# Tuning a minibinder against a bacterial PIN domain

The target is a bacterial PIN domain-containing protein, possibly just one domain of it.

Target sequence: MIYFLDTSYLVALTHSRDQFHQEAVSISKTLIQPIRLVTTSAVLMEFANMLSSPHLRGKAFNYIQLLKNDIHTEIVCVSEEQFESGLIMFGKYHDKEWGLVDCLSFLVMKEKGITLALTSDDHFEQAGFTTLLQL

Starting binder, 87 residues: MSVDELYALAGKVPPEYRDTAERMVTAYGRLLILADPNDEEDRQYLEQLKDIILKYVFAALGGDKKKADKYWKEFLKVADKLIDKLA

Predicted starting complex, target first:
Amino acid sequence: MIYFLDTSYLVALTHSRDQFHQEAVSISKTLIQPIRLVTTSAVLMEFANMLSSPHLRGKAFNYIQLLKNDIHTEIVCVSEEQFESGLIMFGKYHDKEWGLVDCLSFLVMKEKGITLALTSDDHFEQAGFTTLLQL
Amino acid sequence: MSVDELYALAGKVPPEYRDTAERMVTAYGRLLILADPNDEEDRQYLEQLKDIILKYVFAALGGDKKKADKYWKEFLKVADKLIDKLA
Repeated sequence: MIYFLDTSYLVALTHSRDQFHQEAVSISKTLIQPIRLVTTSAVLMEFANMLSSPHLRGKAFNYIQLLKNDIHTEIVCVSEEQFESGLIMFGKYHDKEWGLVDCLSFLVMKEKGITLALTSDDHFEQAGFTTLLQL
Repeated sequence: MSVDELYALAGKVPPEYRDTAERMVTAYGRLLILADPNDEEDRQYLEQLKDIILKYVFAALGGDKKKADKYWKEFLKVADKLIDKLA
């Protein structure tokens, strides 16, 4: 099983007042099992920015370091080619509210054949992926 | 002992135990970040998890698959209890 790890799940997991905190913590039982995680440098930048307050930045820093040390997690460093492809997708879908980070995530998931996402963002379902954290 | 030091220990076990040892360390590191440092019960669960990791590593270094499997199952049980408390 390979799961894509999205910003909204990381925020839900680490921010105790997040609307989805309790569900994100419960779903973390899945993360102990023999699974693999994929995320992007763009997701991690977005996550760190959202937790940049003095009382939260330590959690964001420590979690990013944990992911970097975990051999079962791949952090895709967004290449210039991937950025340009993501930007083209971002500009193409006028009827969607997909952010550029979402577009980069969808491209990485397609390239790697990943269909499962840890996210509360309905954009992943709109893009044809299966999500584990929903309302 | 720090999460970095636990990863280093996990890397020394024989290859057949290494994947599981590293999963235990990552799970411990995650729970360490999520737990409340001021909650005595959270601290007790975290100490149990660390102790189980060390027992797993010792069993793996000795090639004792039966004990290693026992400690992996024990780790899962204690981790589930802490996750349920935090959720």

The site spans two helical stretches of the target, Q22 to I32 and K59 to N69, the loops that follow them, and L13. Every structure and every shift in binding described here comes from computation, with nothing measured. Each step makes one or more swaps in the parent sequence, the best design so far. Target residues are always labelled as such; all others are the binder's.

## Step 1: A27I+R30M+L86Q

In helix 2, A27 rests on target I32, while R30 contacts target L31 and hydrogen-bonds to target Y63. L86, in helix 4, grazes target V25. What happens when all three change?

Prediction: Predicted affinity falls sharply. M30 still meets target Y63 but loses the hydrogen bond and target L31. I27 stays on target I32, and Q86 brushes target Q22 and V25. This step alone cannot apportion the blame.

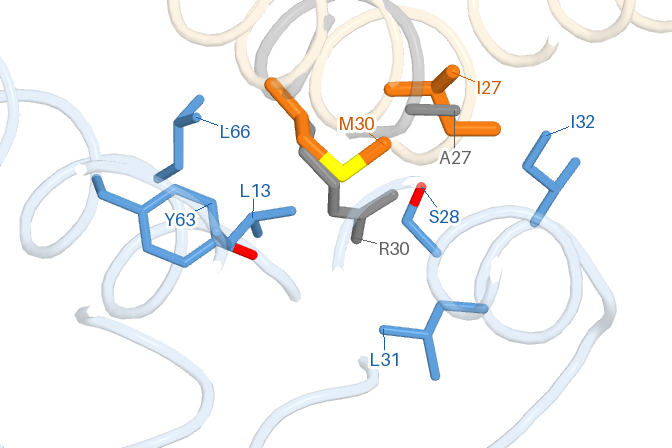
R30M+A27I near target L31, I32 and Y63, with old side chains gray, new ones orange and target residues blue. In every panel, a dashed line is a polar contact in that particular model; the text goes by what most predictions agree on, which may be fewer bonds.

## Step 2: A27I

What if only the alanine against target I32 becomes isoleucine?

Prediction: The predicted effect is strongly negative. I27 keeps that contact, but D19 no longer packs against target H72, nor T26 against target L66. The branched side chain probably wedges helix 2 away.

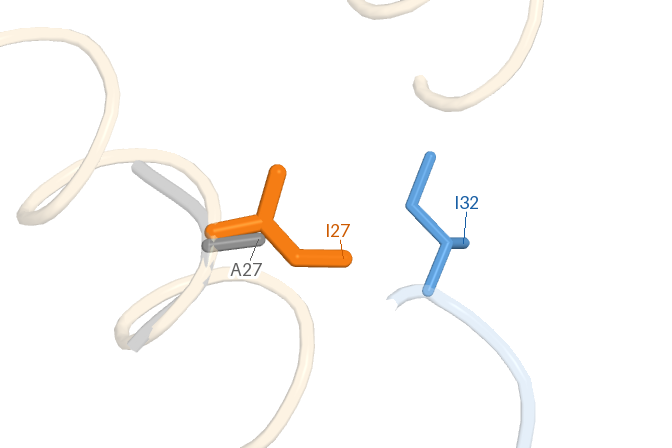
A27I beside target I32.

## Step 3: A87R

The terminal A87 lies against target V25 and S26. How does arginine fare there?

Prediction: Predicted affinity falls. R87 adds contact with target Q22 but brings its positive charge near target K29, so repulsion may contribute.

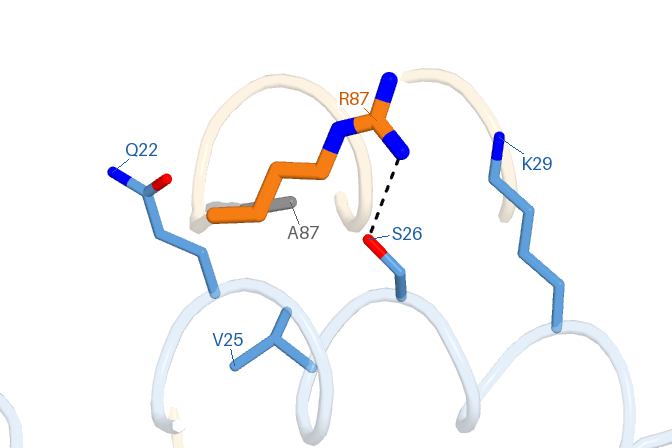
A87R with target Q22, V25, S26 and K29.

## Step 4: T26R

T26, in helix 2, sits against target L66 and D70. What does a long, positive side chain do here?

Prediction: Predicted affinity falls steeply, and the binder can no longer be placed reliably. Although arginine can pair with aspartate, there is probably too little room.

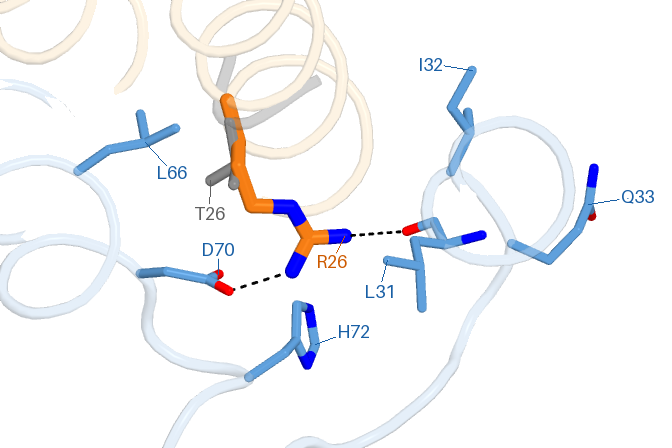
T26R among target I32, L66, D70 and H72.

## Step 5: L86G

L86 only skims target V25. What follows from removing its side chain?

Prediction: The predicted effect is large and negative. No dependable binding arrangement emerges, so contacts offer no explanation. Flexible glycine may fray the end of helix 4.

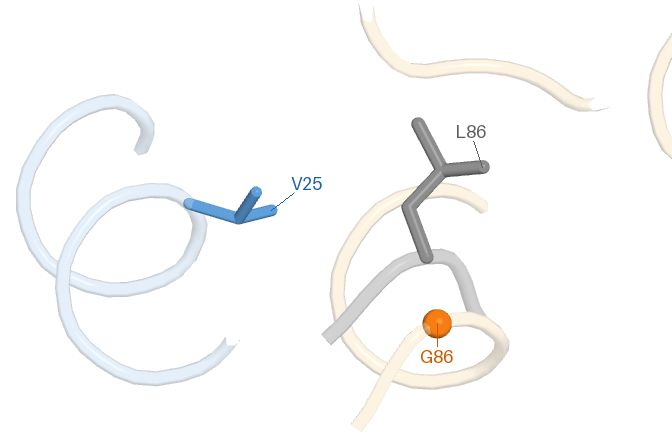
L86G near target V25.

## Step 6: N38D+L76V+D80N

Loop residue N38 has no lasting contact with the target. In helix 4, L76 meets target I32 and D80 meets target K29. How do these swaps fare together?

Prediction: Predicted affinity rises, and all three enter the parent sequence. D38 stays off the interface, V76 only grazes target I32 and Q33, and N80 remains on target K29. I83 gains target S28, while A27 eases off target I32. The contacts do not clearly explain the gain, and no single swap can be credited.

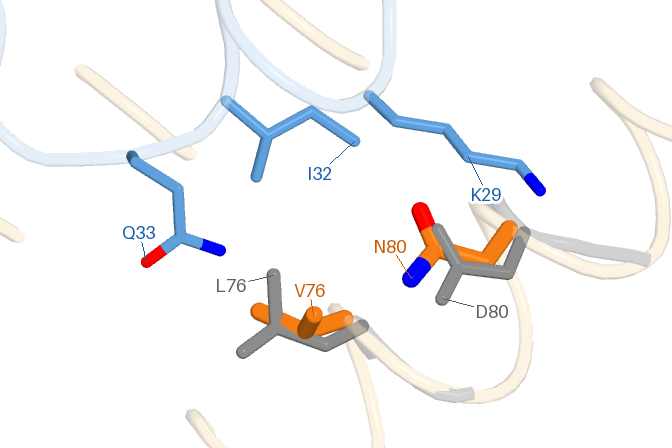
L76V+D80N with target K29, I32 and Q33.

## Step 7: R23V

From helix 2, R23 hydrogen-bonds to target H72 and the backbone of target Q33 and I35, and lies on target P34. What does valine change?

Prediction: Predicted affinity holds about level, and the parent sequence keeps R23. V23 gives up the hydrogen bonds but nestles against target I32, Q33 and P34, while F75 reaches target I32. Nonpolar packing may offset the loss.

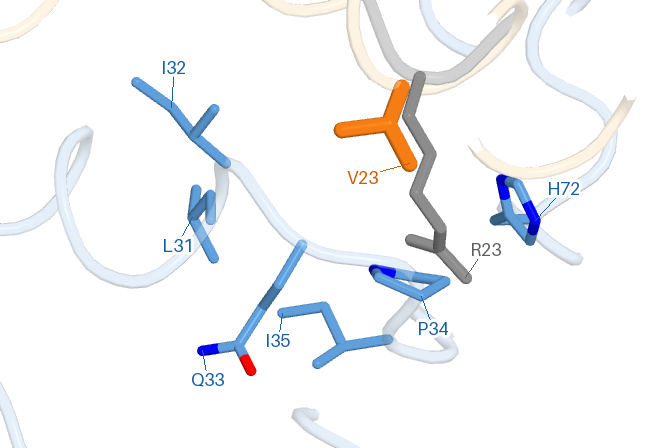
R23V beside target I32, Q33, P34, I35 and H72.

## Step 8: N80Q

N80 leans on target K29. What if its amide extends one carbon farther?

Prediction: There is a large fall in predicted affinity. Q80 hardly reaches target K29, and R23 loses its hydrogen bond to target H72. The more flexible side chain perhaps surrenders packing without finding a new partner.

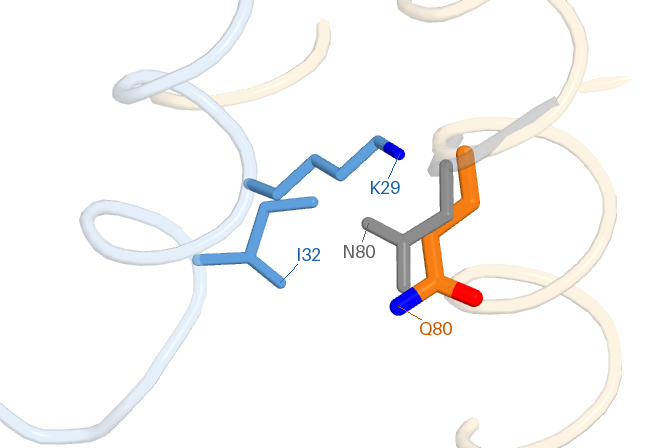
N80Q near target K29 and I32.

## Step 9: R23W

How does tryptophan compare with R23, which bonds to target Q33, I35 and H72?

Prediction: The predicted effect is negative. W23 covers target P34, I35, R36 and H72 without those bonds. D19 loses its bond to target H72, and Y7 moves from target L66 and N69 to target I71. Since valine is tolerated, the ring's bulk is a likelier cause than the missing arginine bonds.

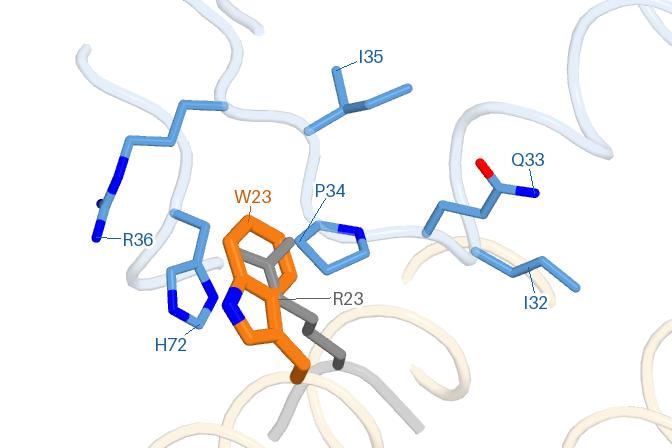
R23W with target P34, I35, R36 and H72.

## Step 10: L86Y

What happens when L86, at the edge of target V25, becomes tyrosine?

Prediction: Predicted affinity falls a long way. Y86 makes fuller contact with target V25, but the binder shifts, Y7 trades partners, and D19 loses its bond to target H72. Accommodating the ring seems to disturb the distant end of the interface.

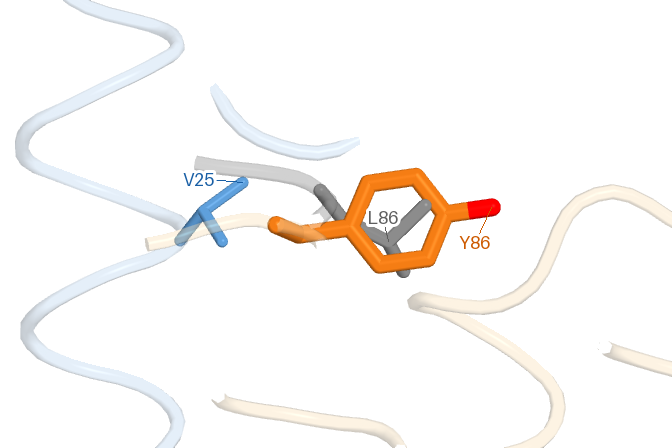
L86Y beside target V25.

## Step 11: A27Y

A27 now touches target I32 only lightly. What does a tyrosine do in its place?

Prediction: The predicted effect is heavily negative. Y27 contacts target S28, L31 and I32 and bonds to the backbone of target S28, which I83 no longer reaches. As with isoleucine, crowding probably outweighs what the larger side chain offers.

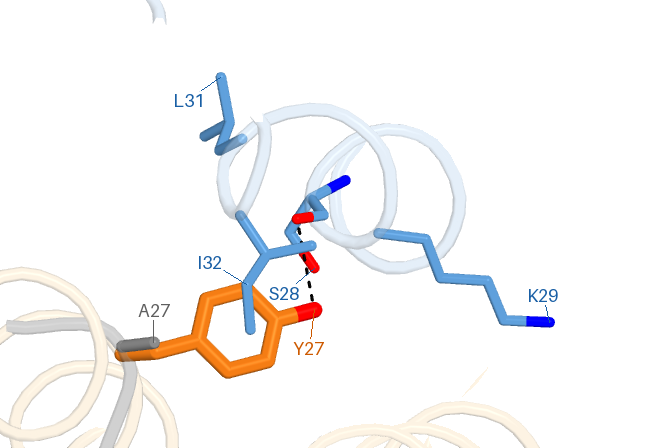
A27Y among target S28, K29, L31 and I32.

## Step 12: D19I

D19, in helix 2, touches and hydrogen-bonds to target H72. How does a nonpolar replacement fare?

Prediction: Predicted affinity falls. I19 scarcely meets target H72, and Y7 loses target L66. The histidine likely prefers a polar neighbor.

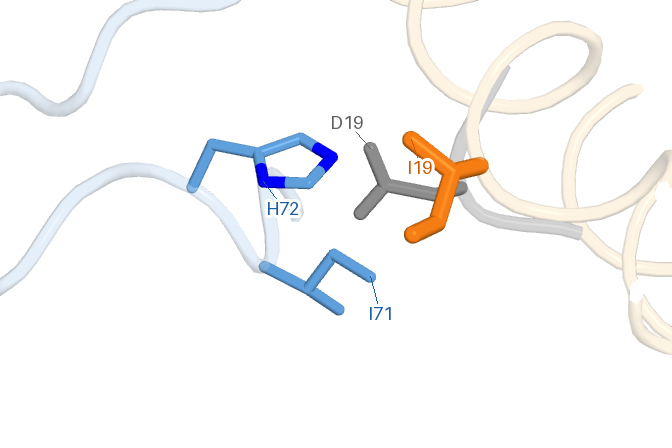
D19I near target I71 and H72.

## Step 13: A87Y

In the parent sequence, A87 rests on target V25. What if the chain ends in an aromatic ring?

Prediction: Predicted affinity falls sharply. Y87 leaves target V25 for target Q22 and S26. Taken with the arginine result, this suggests that the terminus suits a small residue.

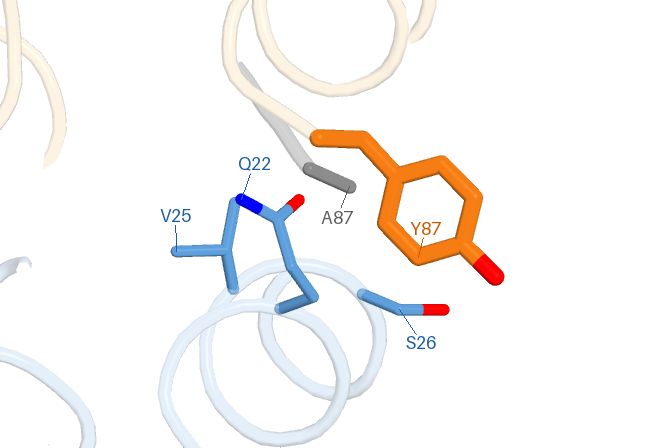
A87Y with target Q22, V25 and S26.

## Step 14: A27E+L86K+A87V

A27 brushes target I32, L86 brushes target V25, and A87 sits on that same valine. What comes of adding two charges and a branched side chain?

Prediction: The predicted effect is strongly negative, and the binder's position becomes uncertain. Charges beside nonpolar residues may be costly, but the three swaps cannot be separated.

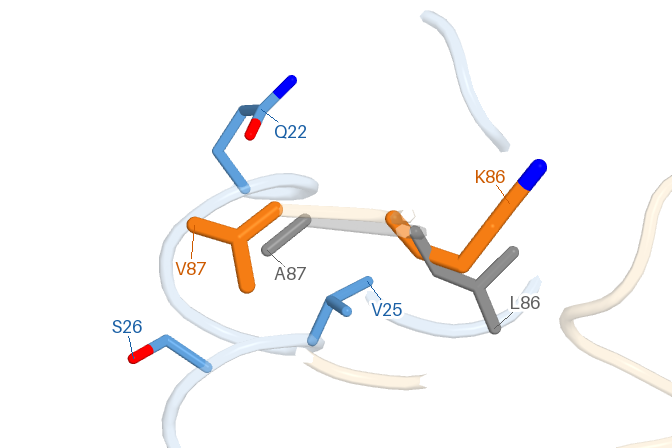
A87V+L86K near target Q22, V25 and S26.

## Step 15: N80Y

N80 contacts target K29. How does tyrosine compare?

Prediction: Predicted affinity rises, and Y80 joins the parent sequence. It keeps target K29, adds target I32 and hydrogen-bonds to target Q33, although T26 loses a bond to target D70 and I83 leaves target S28. Unlike glutamine, the rigid ring appears to turn extra reach into useful packing.

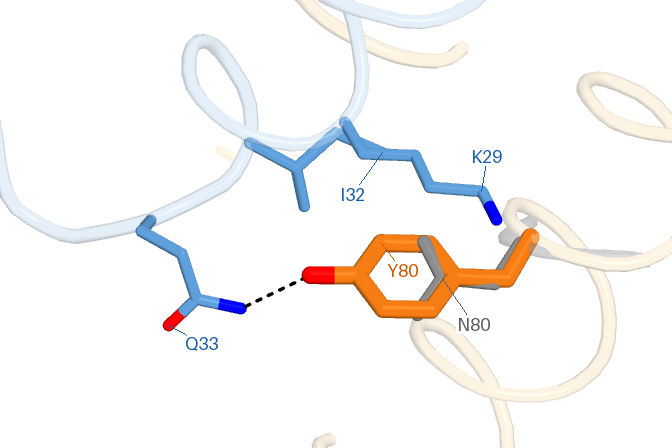
N80Y with target K29, I32 and Q33.

## Step 16: Y7K

Y7, in helix 1, lies across target L66 and N69. What does lysine do here?

Prediction: The predicted effect is positive, and K7 is carried forward. It gives up target L66 but stays against target N69 and bonds to its backbone, while T26 regains its bond to target D70. Lysine's amine suits a backbone carbonyl, and its charge may complement that nearby aspartate.

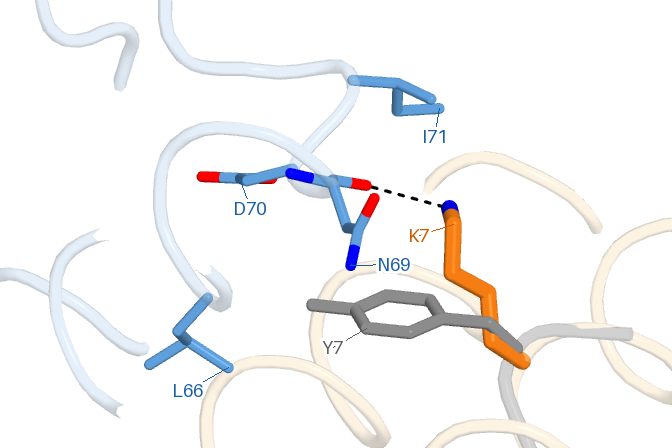
Y7K beside target L66, N69, D70 and I71.

## Step 17: K7E

K7 bonds to the backbone of target N69. What if its charge is reversed?

Prediction: Predicted affinity falls, so K7 stays. E7 only skims target N69, and the bond between T26 and target D70 disappears. Glutamate cannot donate lysine's hydrogen bond and may be repelled by the aspartate.

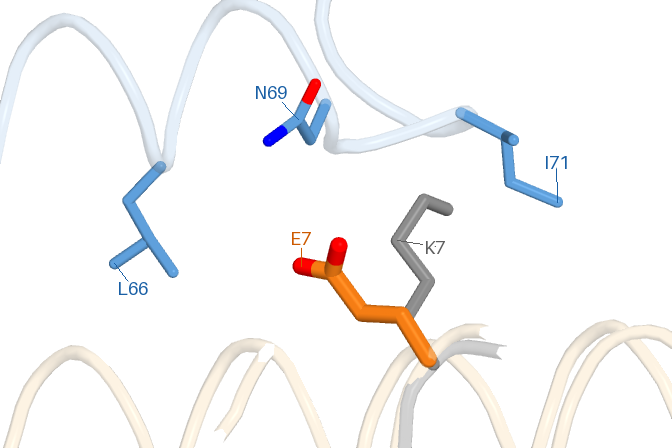
K7E near target L66, N69 and I71.

## What does this target want from a binder?

The best design carries Y7K+N38D+L76V+D80Y, and its predicted affinity is far above the starting binder's, with a confidently modelled interface.

Final sequence: MSVDELKALAGKVPPEYRDTAERMVTAYGRLLILADPDDEEDRQYLEQLKDIILKYVFAALGGDKKKADKYWKEFVKVAYKLIDKLA

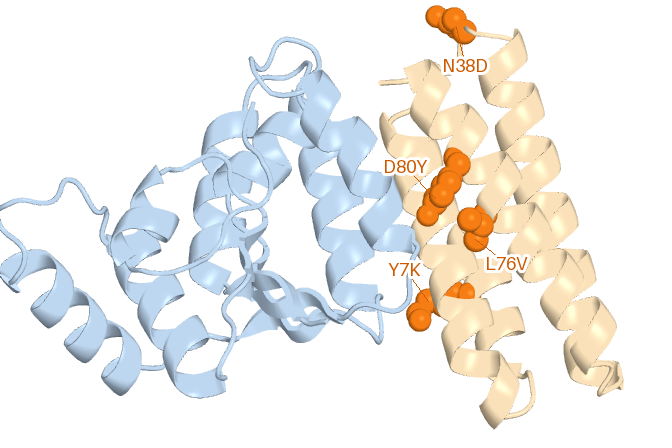
The final complex, with the target pale blue, the binder pale orange and side chains that differ from the start as orange spheres.

Helix 2 carries much of the interface. The predictions favor compact side chains at its center: T26 against target L66 and D70, and A27 against target I32. Beside them, R30 bonds to target Y63, I33 rests on target K59, N62 and Y63, and L34 meets target L13, though none of these three is tested alone. Toward the target's loops, polar D19 is preferred to isoleucine, and position 23 accepts either arginine's hydrogen bonds or valine's packing.

On the flanks, the predictions favor lysine at position 7, donating a bond to target N69, and tyrosine at 80, spanning target K29, I32 and Q33. D84 keeps its salt bridge with target K29. The tail does best with leucine at 86, despite its scant contact, and alanine at 87.

The predictions argue against bulk at 26, 27 and 87, tryptophan at 23, glutamine at 80, glycine or tyrosine at 86, and negative charge at 7. Extra contacts seem to help only when the side chain making them fits the space available.